The starting design, an 87-residue minibinder, lay with its first strand along an exposed strand of its target, an Imm50 family immunity protein from Enterobacterales. Only computation stands behind the structures and binding effects described here; nothing was measured.

Target sequence: MWFENAHGKEKIAYMFNNELSLSEIELDKFIFHDISRLTLGFNIKNLPSLTPEKWKKNKFNTLALTLTFTEVSTLKFDGQKIGFECTPVIDAIENNTRLIINNKNLNFLCIAKFMFIDSIVPYLDNRWSK

Starting binder sequence: GPPKARLKTLELFKNRDLMDEDGNLPLNVRATVISPVPETVLVTLTVGKEETRTPLELEPGKTRTVDLILPPDFEGLNIEVKIESLN

Modelled complex:
């Protein structure tokens, strides 16, 4: 599970019964903060099979996932664009978390002590089928 | 002399408020600048071959932003933020 060591992993347990895939998600945001912090925004269009009942009051086809990395020790960003589908790889390395995105659009590496699941929010994205 | 102003954040995002006729999202690059002193600066934000140059009158504790909005298919994320004193 990519989120095993994340702060906020209980959100994935509660909302999705530990089923939330990072396969073929859209990377559409980077925020480079001062003081060794990095935030990424992803859009998940391949929804998990279970979703909270409270969300079913409104039509949605996408989950916006926000991840924040703190105490970043290594950062490589070598990119042509964002707004593309990718399968980020998140794993443990020593006592840190490592995020890797490598494809034709971006070669990205982040090693950080902590990873936070800041938010997971449903919304309707008109760019793809309802 | 060198400015006291600094880059606080650099954001790269697909701007959902500016969707084009075909449903494509432009790329927005936003630099947020802050200074500990009253200061007038020129902020040059460069992405690939595109740039914007924005004079800013900065007040302590207040952030200011500079945006460069690029086509949905833009490539070449070589980003430079340059802050120069105009005092």
């Amino acid at each position: 599970m990519w989120f095993e060591n994340a702060h906020g992993k209980e959100k994935i347990a509660y909302m999705f019964n530990n089923e939330l895939s990072l396969s073929e998600i859209e990377l559409d945001k980077f925020i480079f903060h001062d003081i060794s912090r990095l935030t990424l925004g992803f859009n998940i269009k391949n929804l998990p099979s279970l979703t909270p009942e409270k969300w079913k009051k409104n039509k949605f086809n996408t989950l916006a996932l926000t991840l924040t990395f703190t105490e970043v020790s290594t950062l490589k960003f070598d990119g042509q664009k964002i707004g593309f589908e990718c399968t980020p790889v998140i794993d443990a390395i020593e006592n840190n978390t490592r995020l890797i995105i490598n494809n034709k659009n971006l070669n990205f590496l982040c090693i950080a002590k902590f990873m936070f699941i800041d938010s997971i929010v449903p919304y309707l994205d008109n760019r793809w089928s309802k | 002399g060198p400015p006291k102003a600094r880059l606080k954040t650099l954001e790269l995002f697909k701007n959902r408020d500016l969707m084009d006729e075909d449903g494509n999202l432009p790329l927005n690059v936003r630099a947020t600048v802050i200074s500990p002193v009253p200061e007038t600066v020129l902020v040059t934000l460069t992405v690939g071959k595109e740039e914007t140059r924005t004079p800013l009158e900065l007040e302590p504790g207040k952030t200011r932003t500079v945006d460069l909005i690029l086509p949905p298919d833009f490539e070449g994320l070589n980003i430079e933020v340059k802050i120069e004193s105009l005092n």

Binder residues K8, L10, L12 and K14 formed backbone hydrogen bonds with target D34, F32, F30 and D28 respectively, and binder R6 and K8 made salt bridges to D34. Beyond the strand, a binder loop carrying R16, M19 and L25 met target Y123 and R127. Another, carrying E75, G76 and L77, rested against target F77 and G79 to K81. All mutations were made in the binder, each round starting from the best design so far, called the working design.

The first round tried L25Q, at a loop leucine that packed against target R127. Predicted affinity fell sharply. The variant could not be placed on the target with confidence, so its contacts were unknown. Leucine can cover the hydrocarbon stem of an arginine, and a polar amide may have served that purpose poorly.

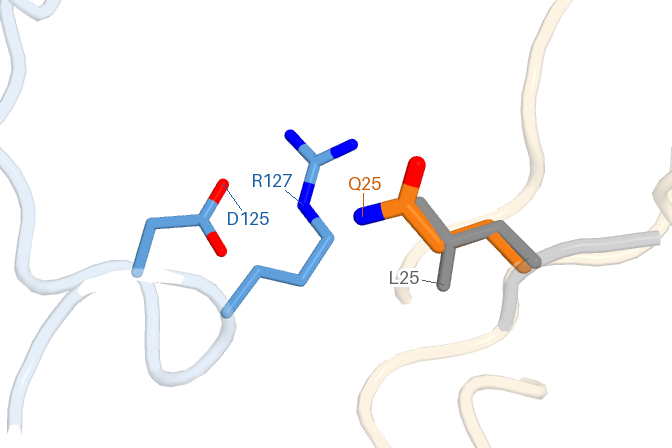
L25Q near target D125 and R127, with the old side chain gray, the new one orange and target residues blue. Throughout, dashed lines are the polar contacts of just the one model drawn; some don't hold up in repeat predictions, and the text doesn't count them.

L10V+L12Y altered two strand leucines that both leaned on target F32. The pair was far inferior by the score. Both backbone hydrogen bonds survived and Y12 still touched F32, but V10 did not, and binder E75 lost contact with target Q80. The shorter valine or the bulkier tyrosine may have spoiled the hydrophobic fit.

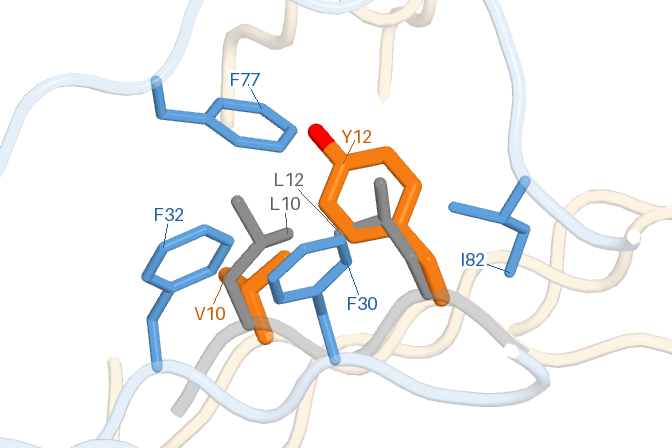
L10V+L12Y beside target F30, F32, F77 and I82.

Next came K14Y. The lysine had paired with the backbone of target D28 and lay against D28, I82 and G83. Predicted affinity dropped steeply, and no reliable pose emerged. A rigid, neutral ring was probably a poor substitute for a flexible cation beside an aspartate.

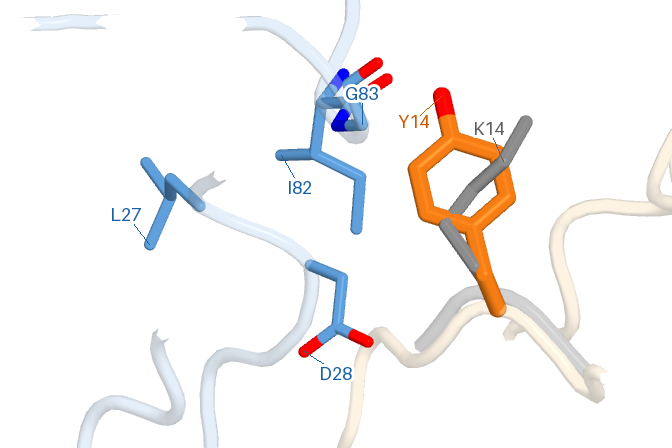
K14Y laid onto the earlier design's pose, with target L27, D28, I82 and G83.

In K8N+T9L+F74E, the lysine had held target D34 through both backbone and charge, the threonine had packed on target H33, and the phenylalanine had grazed target Q80 and K81. By the score, this combination was much inferior. Its placement was uncertain. Removing the charge that paired with D34 could have contributed, but the three effects could not be separated.

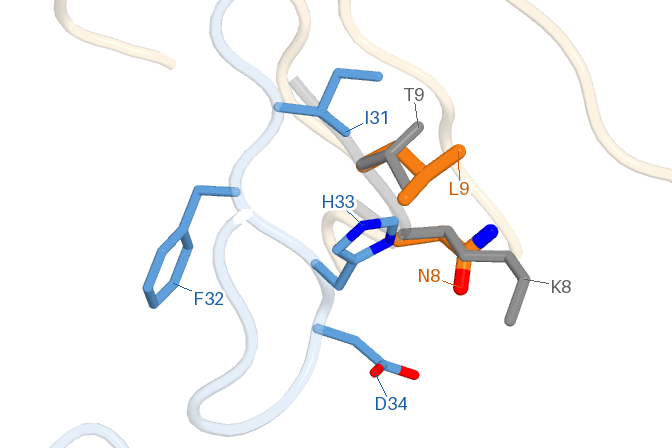
K8N and T9L with target I31, F32, H33 and D34.

L10A+F13R replaced the leucine on target F32 and a phenylalanine that packed against target K29. A large fall in predicted affinity followed, with no dependable model of the complex. Alanine would offer F32 little surface, and arginine would bring like charge close to K29; either might have been responsible.

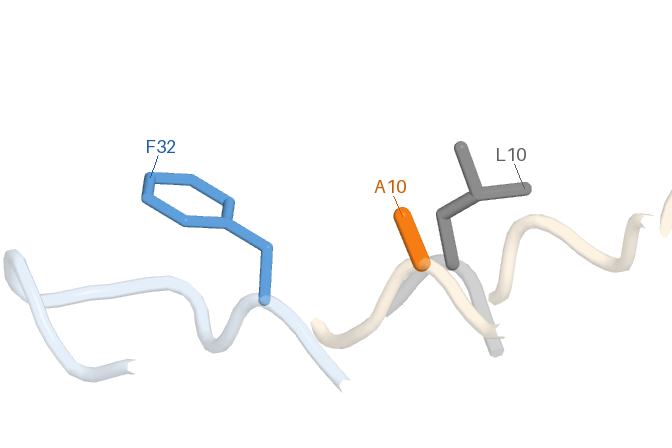
L10A beside target F32.

The sixth round combined L7V+K14R+T52V. Of the original residues, only K14 had steady target contacts, with D28, I82 and G83. Predicted affinity rose, and all three mutations entered the working design. R14 kept the backbone pairing and packing with D28 and added a hydrogen bond to the backbone of target I82. V7 brushed target D34, while V52 had no steady contact. The longer reach of arginine offered a plausible explanation, although the gain belonged to the set.

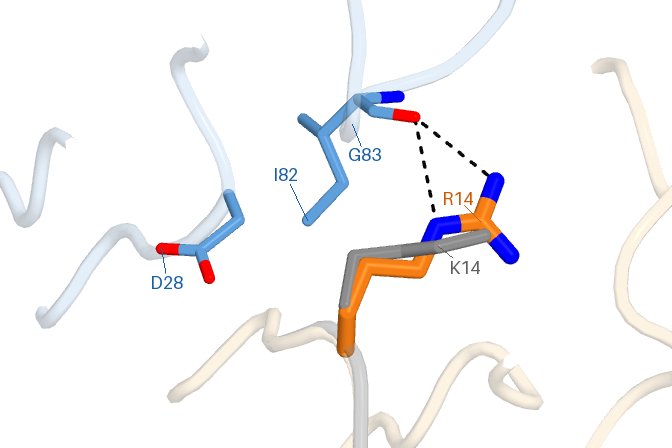
K14R with target D28, I82 and G83.

E11D+R16Q shortened a glutamate that packed on target I31 and removed an arginine that formed a salt bridge with target D28 while hydrogen bonding to and packing against target Y123. The variant proved far inferior by the score and had no trustworthy pose. Glutamine could not have kept the salt bridge, and aspartate may have covered I31 less well.

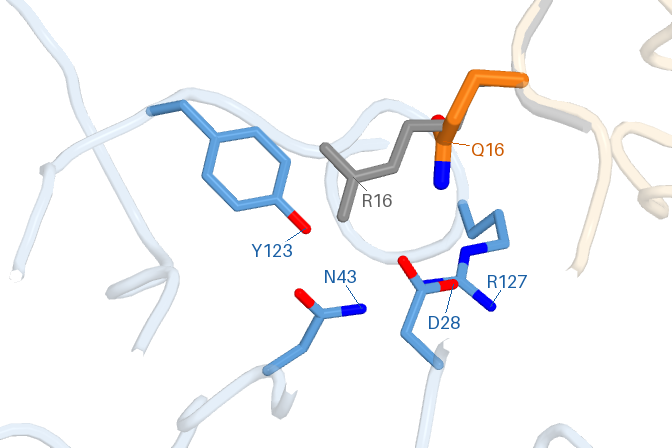
R16Q with target D28, N43, Y123 and R127.

R16L then changed that same arginine alone, at its place between target D28 and Y123. Predicted affinity fell heavily, again leaving the binding mode unresolved. With both a polar and a hydrophobic replacement faring badly, the site appeared to favor arginine's combination of length, charge and hydrogen bond donors.

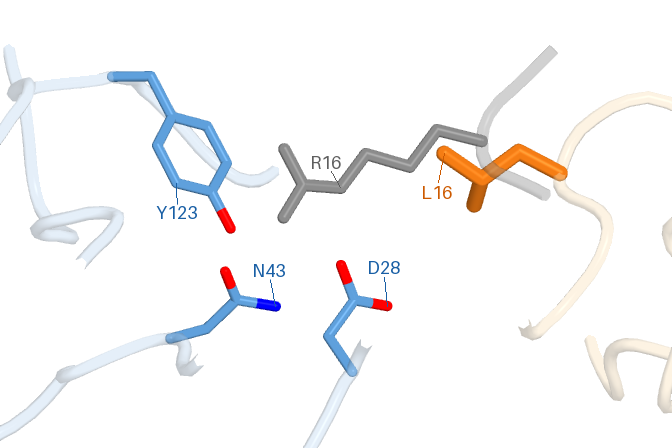
R16L with target D28, N43 and Y123.

V81A trimmed a valine in the binder's sixth strand that had no steady contact with the target. It was superior by the score and was carried forward. A81 also stayed clear of the target, but binder L12 shifted its packing from target F32 to F30 and I82. The smaller residue may have let the binder settle differently against this hydrophobic patch.

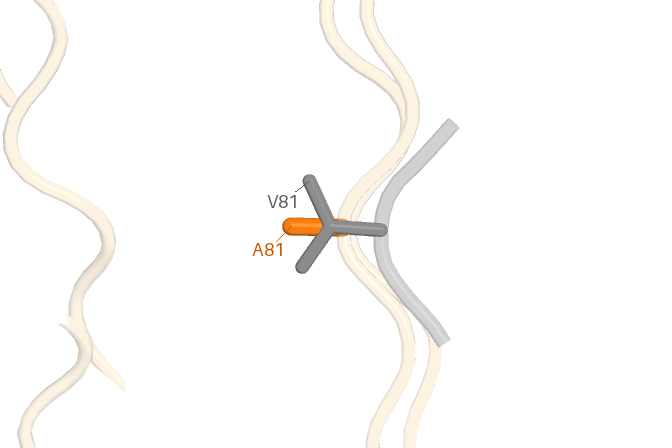
V81A, with no target residue close enough to be drawn.

R14L exchanged the arginine that lay on target D28 and hydrogen bonded to the backbone of target I82. The loss in predicted affinity was large. L14 kept the strand pairing and packed on D28 and G83, but the bond to I82 disappeared, and binder L12 left I82 and regained F32. Together with the tyrosine result, this suggested that position 14 needed a long, positively charged side chain.

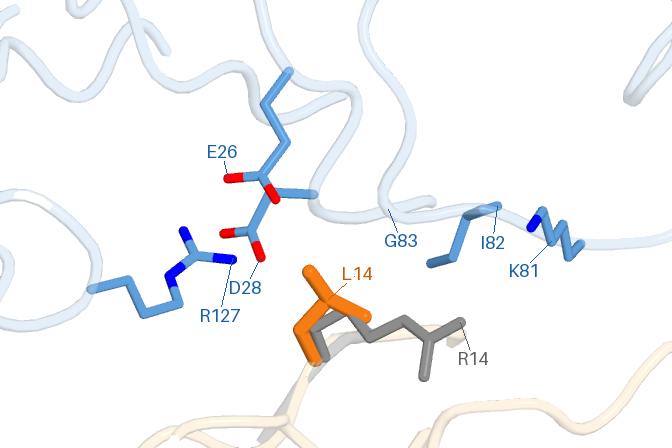
R14L among target E26, D28, K81, I82, G83 and R127.

F74A removed a loop phenylalanine that only grazed target Q80 and K81. The score ranked the variant far inferior to the working design. A74 still brushed K81, while neighboring binder E75 lost its packing on Q80. So small a contact change hardly explained the result; the ring may have supported the loop from within the binder.

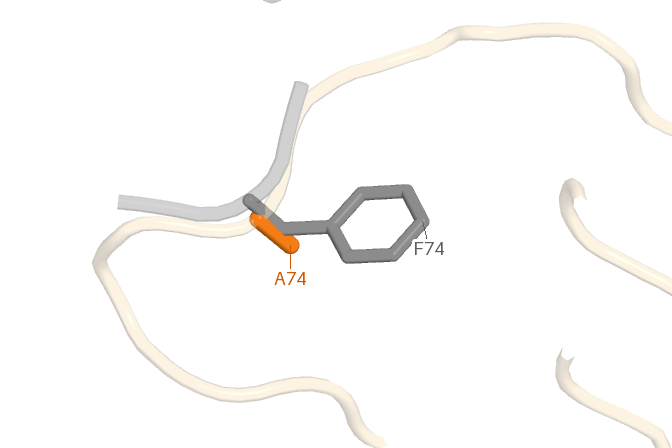
F74A, with no target residue near enough to be shown.

K8D+L77Y changed a lysine paired with the backbone of target D34 and a leucine that packed on target F77, G79, Q80 and K81, with a backbone bond to G79. Predicted affinity fell a long way, and the complex could not be modelled with confidence. Aspartate might have repelled D34, tyrosine might have crowded the leucine's niche, or both.

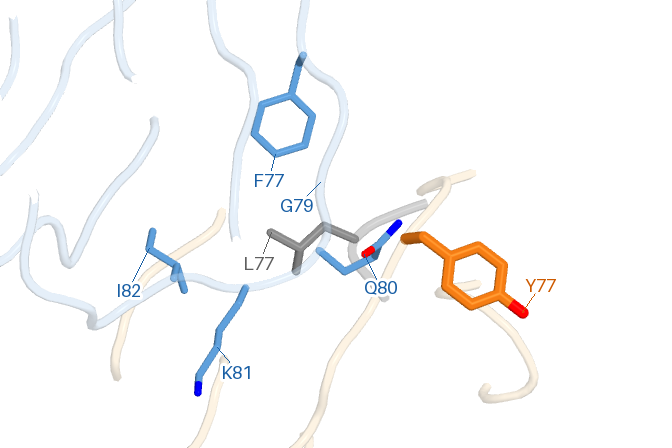
L77Y with target F77, G79, Q80, K81 and I82.

M19D put an acid in place of a methionine that rested on target R127. This variant was greatly inferior by the score. D19 made no steady target contact, despite the opposite charge nearby. As at binder position 25, nonpolar packing seemed to suit R127 better than a polar partner did.

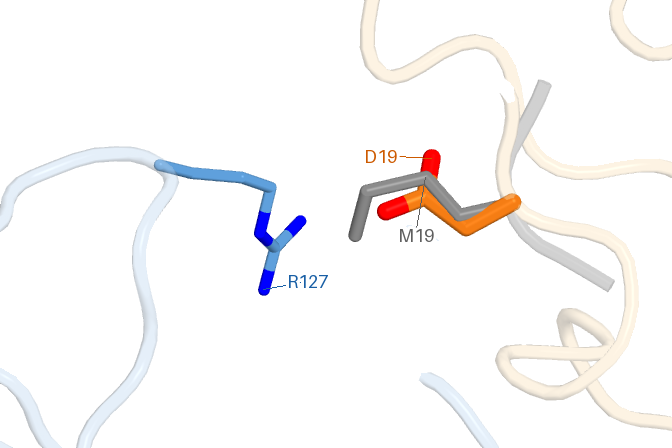
M19D near target R127.

V7H replaced the strand valine that lightly touched target D34. Predicted affinity declined steeply, with no convincing pose. The valine's slight contact gave little explanation, though histidine may have disturbed the strand that paired with the target.

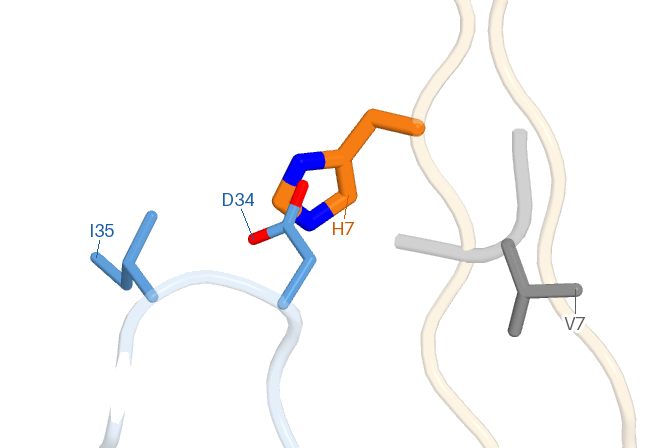
V7H laid onto the earlier design's pose, with target D34 and I35.

E21A removed a loop glutamate that had no steady target contact. Predicted affinity rose, and the working design took on the alanine. A21 made no steady contact either, so any benefit was presumably indirect, perhaps through the shape or charge of the loop carrying R16, M19 and L25.

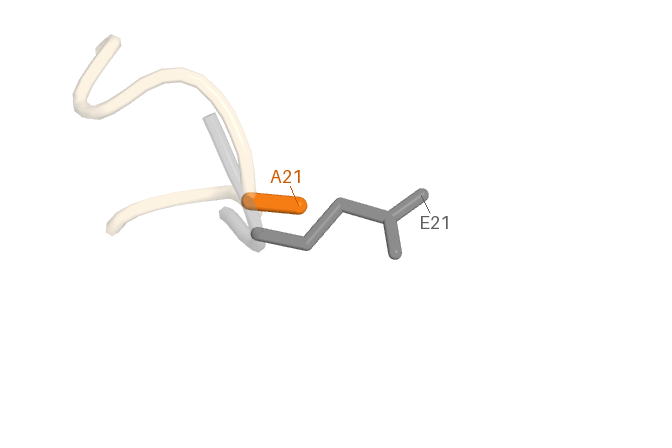
E21A, with no target residue within drawing range.

G48A+T54V altered a loop glycine and a threonine in the fourth strand, neither in steady contact with the target. The pair was superior by the score and was kept. The new residues also stayed off the interface. Alanine restricts a backbone more than glycine, and valine suits strands, so a firmer fold was a possible reason, with neither mutation tested alone.

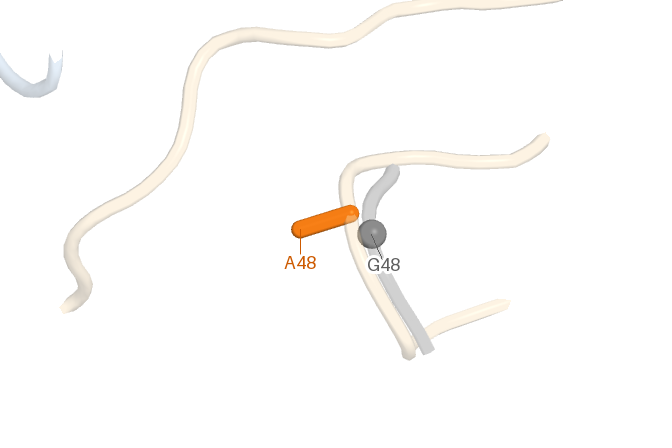
G48A, with no target residue close enough to appear.

V7L restored the original leucine where valine had been brushing target D34. Predicted affinity fell, though more moderately than with histidine. L7 touched D34 just as lightly, and binder L10 regained packing on target F32, so the contacts did not account for the decline. Valine's stronger preference for strands would fit both comparisons at this position.

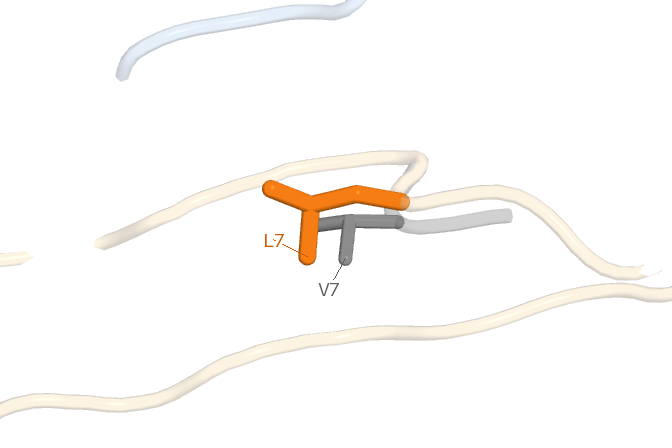
V7L, with no target residue drawn nearby.

E57K reversed the charge of a fourth-strand glutamate with no steady target contact. Predicted affinity was essentially unchanged, and the working design kept its glutamate. K57 likewise made no steady contact, consistent with a site where charge mattered little.

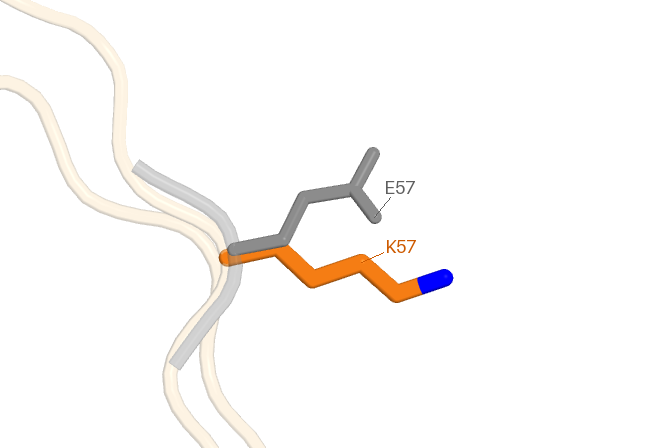
E57K, with no target residue near enough to be drawn.

The best design overall carried L7V+K14R+E21A+G48A+T52V+T54V+V81A. It was far superior to the start by the score, and its interface was predicted with confidence.

Final binder sequence: GPPKARVKTLELFRNRDLMDADGNLPLNVRATVISPVPETVLVTLTVAKEEVRVPLELEPGKTRTVDLILPPDFEGLNIEAKIESLN

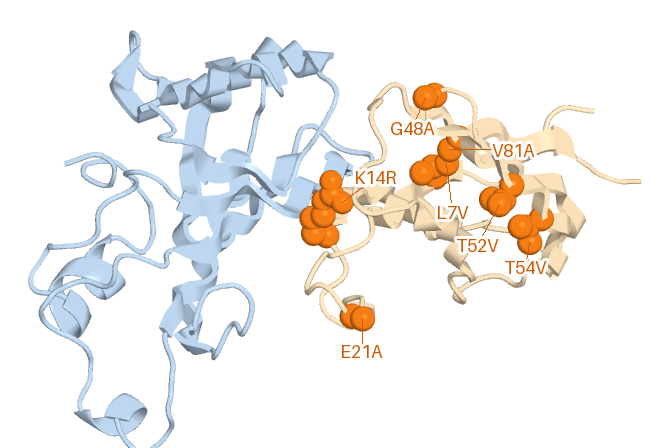
The final complex, with the target pale blue, the binder pale orange and side chains that differ from the start as orange spheres.

For this target, the predictions favored a binder strand paired through positions 8, 10, 12 and 14 with target D34, F32, F30 and D28. The best design held R6 and K8 near target D34 and leucines at 10 and 12 by the hydrophobic patch, although those were either untested or changed only in combinations. Evidence was more direct for arginine at 14, reaching the backbone of target I82, and at 16, against target Y123, where it ended without its earlier salt bridge to D28. Target R127 was best met by nonpolar M19 and L25. In the other contact loop, binder L77 packed on target F77 and G79 to K81, and E75 formed a salt bridge with target K81, apparently supported by binder F74.

The predictions argued against neutral residues at 14 or 16, polar replacements at 19 or 25, loss of the ring at 74, and histidine or leucine in place of V7. They also favored some small alanine and valine substitutions away from the interface, which may have helped the binder present its existing contacts.